The site considered here, on 6-carboxy-5,6,7,8-tetrahydropterin synthase from an Acidobacteriota bacterium, posed a problem of mixed chemistry. Its strands, loops and short helical stretches placed aromatic rings close to acidic side chains and polar backbone groups. A binder had to cover nonpolar surface without leaving buried polar atoms short of partners. All structures and binding outcomes below were computed, and no affinity was measured.

The target sequence was: MFEVAYETTFCATHRLTRDGQPIEPNHGHDWRVEAVAAGRDLDGLGVVIDFEHLKKAVGEVAGRFHYGDLNSHPDLAGTSPSAEVVARYFFDEVRKGLGAEGRLLRRVRVWEAPGCSATYAE

The starting design, a helical minibinder of 66 residues, was: SKEVLKRVKAYLESEGKYAGLAYFYDYFKKNPDKNSKKYKSFMKDIEEIAKKFGVTEEELDALLAQ

Each design was made from, and compared with, the best one up to that point, called the parent sequence.

## Design 1: positions 38 and 45

The binder's third helix received histidine in place of Lys38 and methionine in place of Asp45. Lys38 had packed against target Cys11, formed a salt bridge with Asp30 and hydrogen-bonded through its backbone to Tyr67, a residue that Asp45 only grazed. Predicted affinity rose, and this became the parent sequence. His38 kept only the backbone bond, while Met45 lay against target His66 and Tyr67. Covering those rings with a nonpolar side chain may have outweighed the lost salt bridge, although the substitutions were not tested separately.

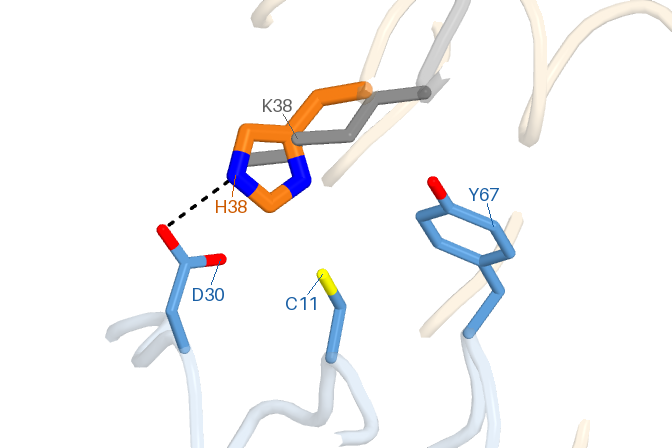
Histidine in place of Lys38 near target Cys11, Asp30 and Tyr67, with the old side chain gray, the new one orange and target residues blue. Throughout, dashed lines are the polar contacts of just the one model drawn; the text follows the consensus of the predictions, so the two can differ.

## Design 2: positions 23 and 24

The second helix took phenylalanine in place of Tyr23 and glutamine in place of Phe24. Tyr23 had rested on target Thr13, His27 and Gly28 and hydrogen-bonded to the Gly28 backbone; Phe24 had covered Cys11, Ala12, Thr13 and Tyr67. The calculation disfavored the pair and gave no reliable binding arrangement. Losing either the tyrosine hydroxyl or the ring at 24 could have been responsible.

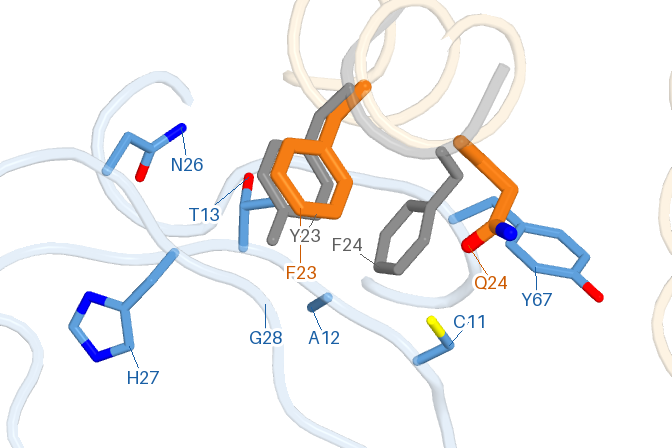
Phenylalanine in place of Tyr23 and glutamine in place of Phe24, with target Cys11 to Thr13, Asn26 to Gly28 and Tyr67.

## Design 3: position 21

The sole substitution was histidine in place of Leu21, a second-helix residue whose backbone had hydrogen-bonded to that of target Tyr67. The modelled interaction became much weaker, and the binder could not be placed with confidence. Since histidine could in principle make the same bond, leucine's side chain may have supported the local structure that presented it.

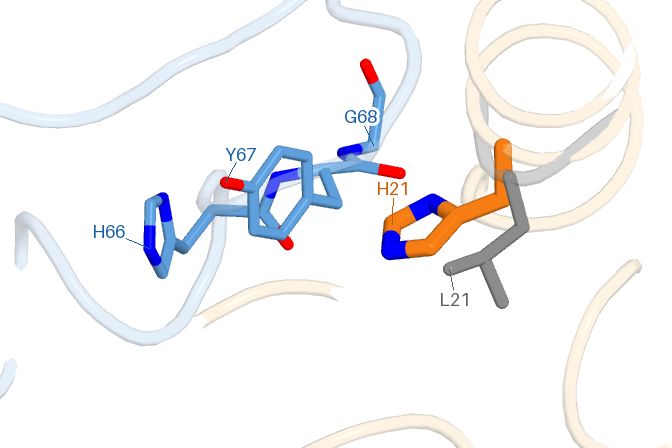
Histidine in place of Leu21, laid onto the parent's pose beside target His66, Tyr67 and Gly68.

## Design 4: positions 20 and 42

This design carried proline in place of Gly20 and aspartate in place of Phe42. Gly20, in the second helix, had brushed target Thr13 and Tyr67 to Asp69, while Phe42 packed on Tyr67 from the third. Predicted affinity fell sharply, and no dependable pose emerged. Proline may have strained the helix, or aspartate may have put a charge where nonpolar packing was needed.

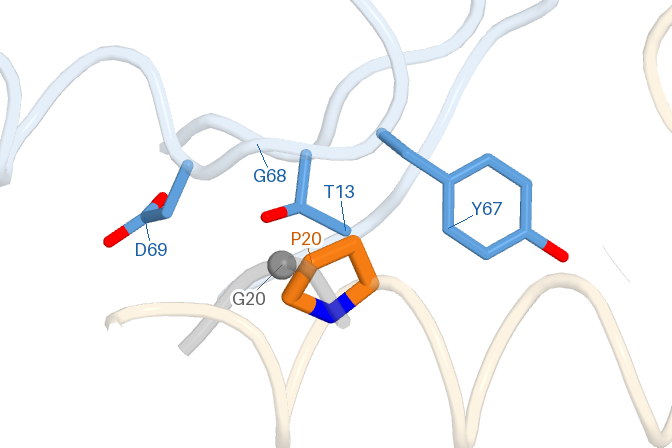
Proline in place of Gly20, with target Thr13, Tyr67, Gly68 and Asp69.

## Design 5: positions 20 and 23

Leucine in place of Gly20 was combined with histidine in place of Tyr23, altering both the close approach to target Tyr67 to Asp69 and the bond to Gly28. The design was predicted to bind far more weakly. Its placement was uncertain, but leucine may have crowded a narrow gap, and the shorter histidine may have failed to reach Gly28.

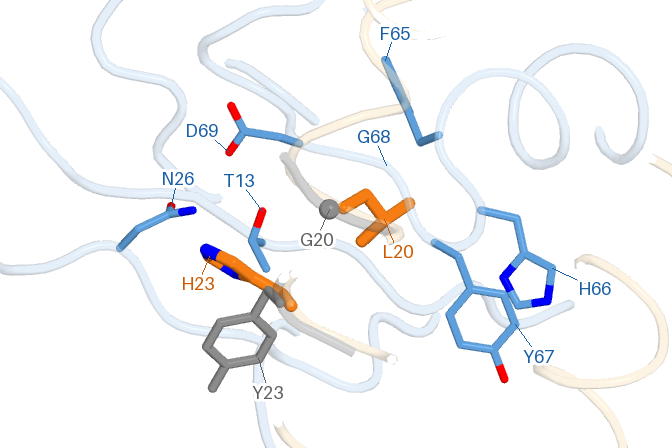
Leucine in place of Gly20 and histidine in place of Tyr23, laid onto the parent's pose near target Thr13, Asn26 and Phe65 to Asp69.

## Design 6: positions 15 and 41

The substitutions were isoleucine in place of Glu15, in the first helix, and aspartate in place of Ser41, in the third. Glu15 had lightly touched target His73 and Pro74, and Ser41 had done the same with His66 and Tyr67. The pair was predicted to boost binding and entered the parent sequence. Ile15 skimmed Arg64, His73 and Pro74, and Asp41 skimmed Tyr67, contacts too faint to explain the gain.

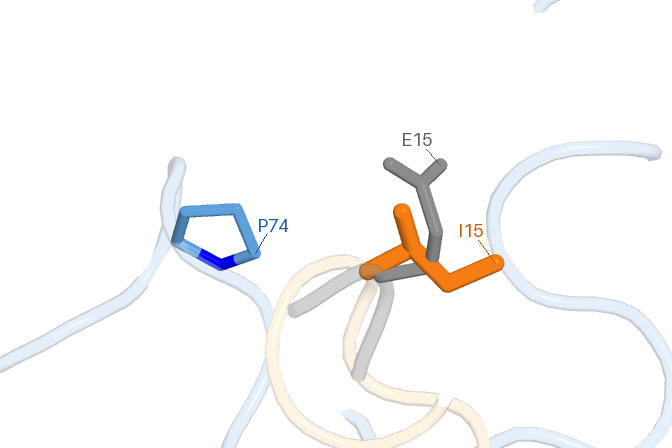
Isoleucine in place of Glu15, near target Pro74.

## Design 7: position 48

The third helix received alanine in place of Glu48, which had made no lasting contact with the target. Predicted affinity was essentially unchanged, and the parent sequence was retained. Alanine also stayed clear of the target, suggesting that this position contributed little.

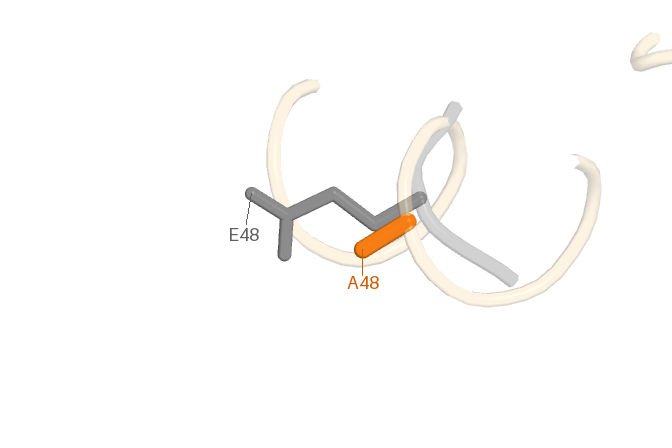
Alanine in place of Glu48, with no target residue near enough to draw.

## Design 8: position 23

Leucine in place of Tyr23 was the only change, at the position that met target Thr13, His27 and Gly28. It was strongly disfavored by the calculation, which found no convincing pose. This isolated the importance of Tyr23, whose combination of a flat ring and a hydroxyl probably supplied both packing and the bond to Gly28.

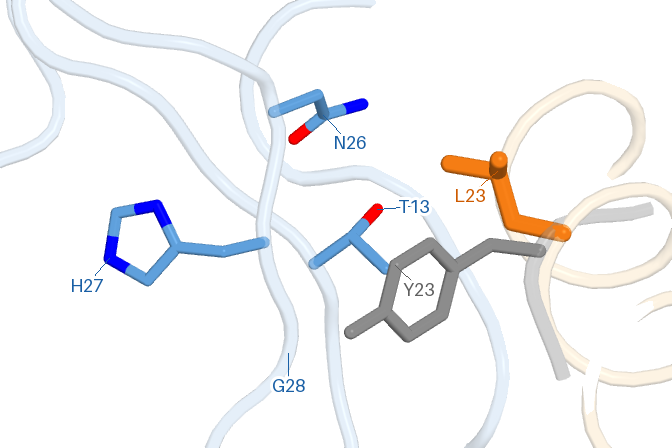
Leucine in place of Tyr23, with target Thr13, Asn26, His27 and Gly28.

## Design 9: positions 21 and 41

Methionine in place of Leu21 accompanied leucine in place of Asp41. Leu21 had shared a backbone hydrogen bond with target Tyr67, and Asp41 had just reached that residue. The modelled interaction got weaker. The backbone bond survived and both new side chains packed on Tyr67, so additional nonpolar contact there did not guarantee a gain, and the cause of the loss was unclear.

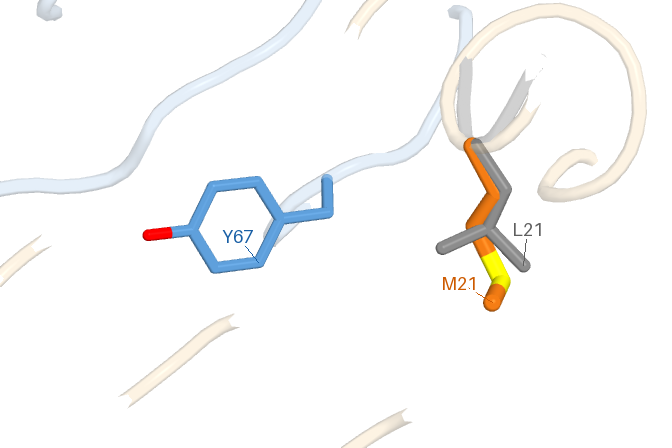
Methionine in place of Leu21, beside target Tyr67.

## Design 10: position 37

This design had proline in place of Lys37, a residue early in the third helix with no persistent target contact. It was predicted to bind more tightly and became the parent sequence. Pro37 did not engage the target either, but binder Asp41 now hydrogen-bonded to His66 and Tyr67 and packed on the latter. Proline is often tolerated near the start of a helix, and its rigidity may have positioned the following turn.

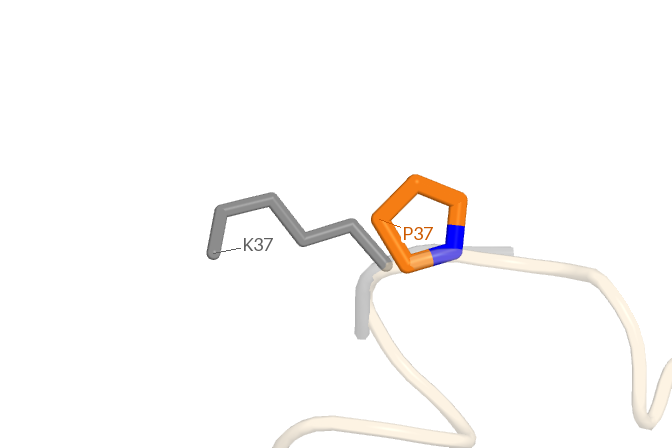
Proline in place of Lys37, with no target residue within drawing range.

## Design 11: positions 19 and 24

The second helix took serine in place of Ala19, which had packed on target Asp69, and methionine in place of Phe24, which had spanned Cys11 to Thr13 and Tyr67. Predicted affinity dropped steeply. Ser19 hydrogen-bonded to Asp69, but Met24 packed only on Tyr67, and binder Tyr23 lost its bond to Gly28. A flexible chain probably could not replace the broad ring bridging strand and loop.

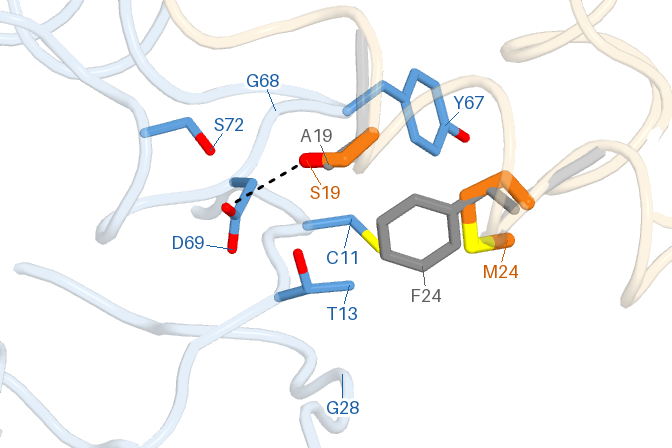
Serine in place of Ala19 and methionine in place of Phe24, with target Cys11, Thr13, Gly28, Tyr67 to Asp69 and Ser72.

## Design 12: positions 24 and 41

Leucine in place of Phe24 was paired with glutamate in place of Asp41. Both original residues had packed on target Tyr67, with Phe24 also covering the strand and Asp41 hydrogen-bonding to His66 and Tyr67. The pair was predicted to diminish binding greatly, and the binder's position became uncertain. Leucine may have covered too little surface, or glutamate's extra carbon may have misplaced the carboxylate.

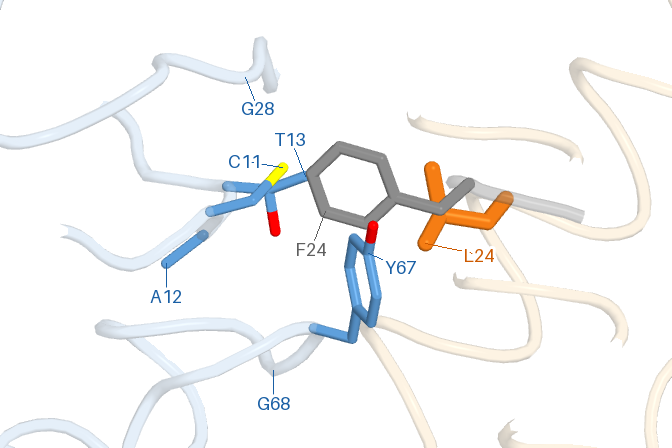
Leucine in place of Phe24, with target Cys11 to Thr13, Gly28, Tyr67 and Gly68.

## Design 13: positions 30 and 45

The binder received asparagine in place of Lys30, a second-helix residue without steady target contact, and lysine in place of Met45, which had lain against target His66 and Tyr67. The modelled interaction weakened markedly. Asn30 remained off the interface, and Lys45 packed on Tyr67 alone. Together with the first design, this suggested a preference for an uncharged side chain at 45, though neither comparison isolated it.

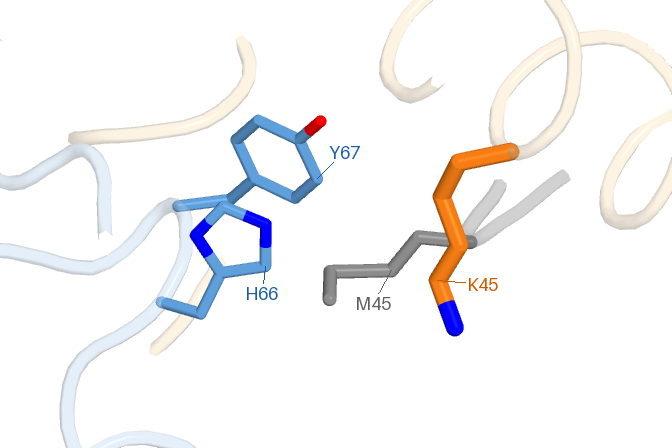
Lysine in place of Met45, beside target His66 and Tyr67.

## Design 14: positions 19 and 42

Serine in place of Ala19 returned, now with leucine in place of Phe42; the original residues had packed on target Asp69 and Tyr67, respectively. Predicted affinity fell. Ser19 again bonded to Asp69 and Leu42 still met Tyr67, but binder Asp41 lost its hydrogen bond to that tyrosine. The smaller side chain at 42 may have held Tyr67 less precisely, although serine could also have contributed.

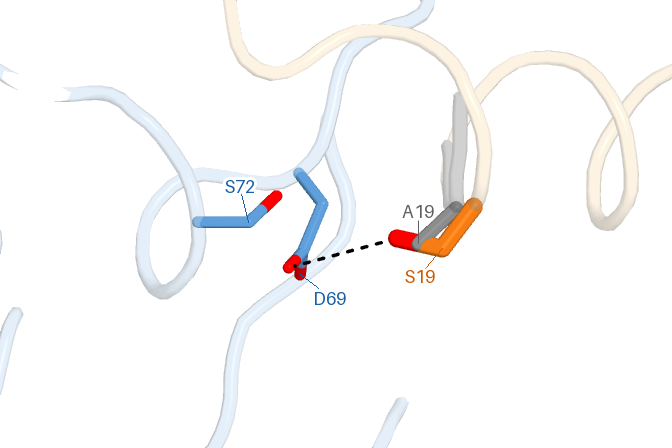
Serine in place of Ala19, with target Asp69 and Ser72.

## Design 15: positions 15 and 42

This design combined threonine in place of Ile15, which had grazed target Arg64, His73 and Pro74, with methionine in place of Phe42, which had packed on Tyr67. It was predicted to bind much more weakly. Both positions kept their partners, and binder Phe24 gained contact with Gly28, but the bond from Asp41 to Tyr67 disappeared again. That recurrence hinted that a ring at 42 helped organize the neighboring polar contact.

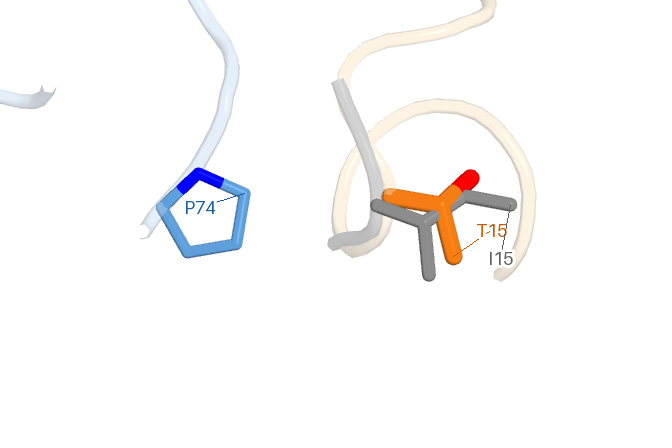
Threonine in place of Ile15, near target Pro74.

## Design 16: positions 16 and 24

Methionine in place of Gly16 came with leucine in place of Phe24. Gly16, in a binder loop, had made a backbone-to-backbone hydrogen bond with target Asp69, while Phe24 covered Cys11 to Thr13 and Tyr67. The calculation heavily disfavored the design and yielded no trustworthy pose. The loop may have needed glycine's conformational freedom, but losing the ring at 24 offered another explanation.

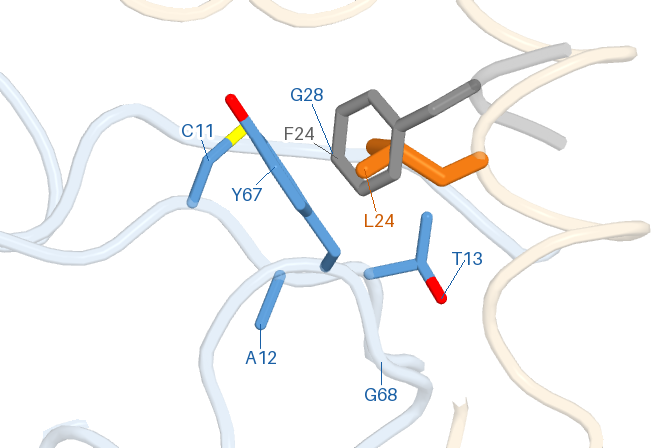
Leucine in place of Phe24, shown against target Cys11 to Thr13, Gly28, Tyr67 and Gly68.

## Design 17: positions 29 and 61

The second helix received arginine in place of Lys29, and the fourth received leucine in place of Asp61. Neither original residue had consistently touched the target. Predicted affinity rose, and both substitutions were carried forward. The new residues also stayed off the interface, and binder Asp41 kept its hydrogen bonds but no longer packed on Tyr67. The contacts did not explain the gain; both replacements suit helices and may have steadied the fold.

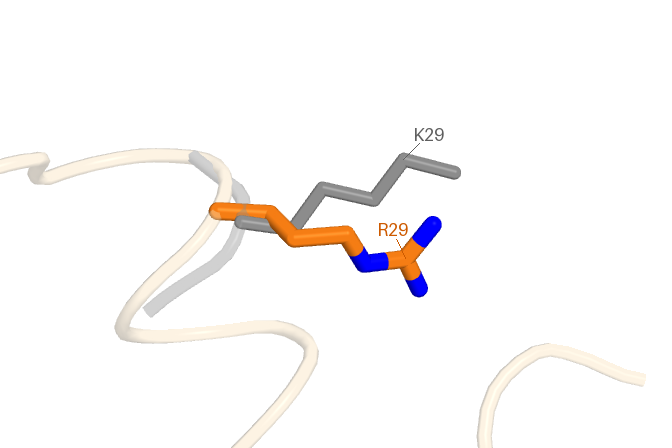
Arginine in place of Lys29, with no target residue close enough to show.

## Design 18: positions 14 and 23

Tyrosine in place of Ser14 was combined with methionine in place of Tyr23. Ser14, in the first helix, had brushed target Pro74, while Tyr23 packed on Thr13, His27 and Gly28 and bonded to the Gly28 backbone. The modelled interaction became far weaker. Tyr14 still only brushed Pro74, and Met23 lay against Thr13 and Asn26 without the hydrogen bond. Given the result for leucine alone at 23, losing that tyrosine was the likelier cause.

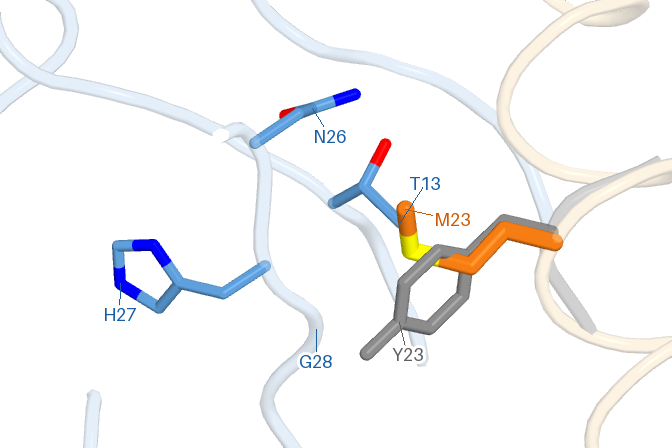
Methionine in place of Tyr23, with target Thr13 and Asn26 to Gly28.

## What the predictions favored

Design 17 was the best overall, with a confidently modelled interface and far stronger predicted binding than the starting design. It carried Ile15, Arg29, Pro37, His38, Asp41, Met45 and Leu61.

Its sequence was: SKEVLKRVKAYLESIGKYAGLAYFYDYFRKNPDKNSPHYKDFMKMIEEIAKKFGVTEEELLALLAQ

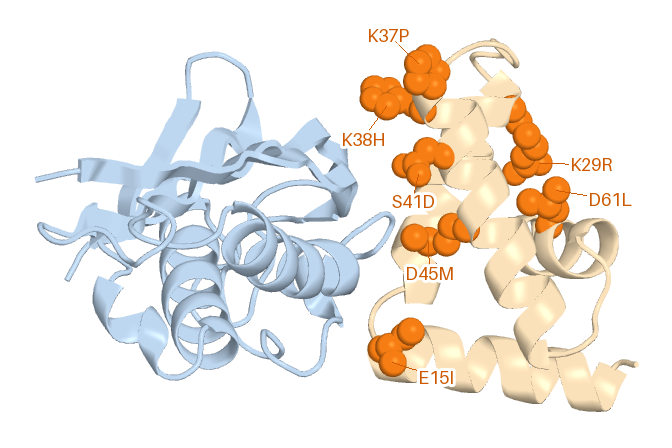
The final complex, with the target pale blue, the binder pale orange and side chains that differed from the start as orange spheres.

The predictions favored a binder that surrounded target Tyr67 and reached across to the neighboring strands. Binder Tyr23 supplied a ring and hydroxyl for Thr13, His27 and Gly28, and Phe24 bridged Cys11 to Thr13 and Tyr67. Phe42 provided another ring against Tyr67, while nonpolar Met45 and the short carboxylate of Asp41 each engaged His66 and Tyr67, helped indirectly by Pro37. Hydrogen bonds involving backbone atoms joined binder Gly16 to Asp69, Lys17 to Gly63 and His66, and Leu21 and His38 to Tyr67.

The calculations favored keeping Leu21 and the small residues Gly16, Ala19 and Gly20. They argued against replacing the aromatic residues at 23, 24 and 42 or putting charge at 42 or 45. The evidence was firmest for Leu21, Tyr23 and Pro37, where single substitutions showed an effect; the other preferences were inferred from paired changes.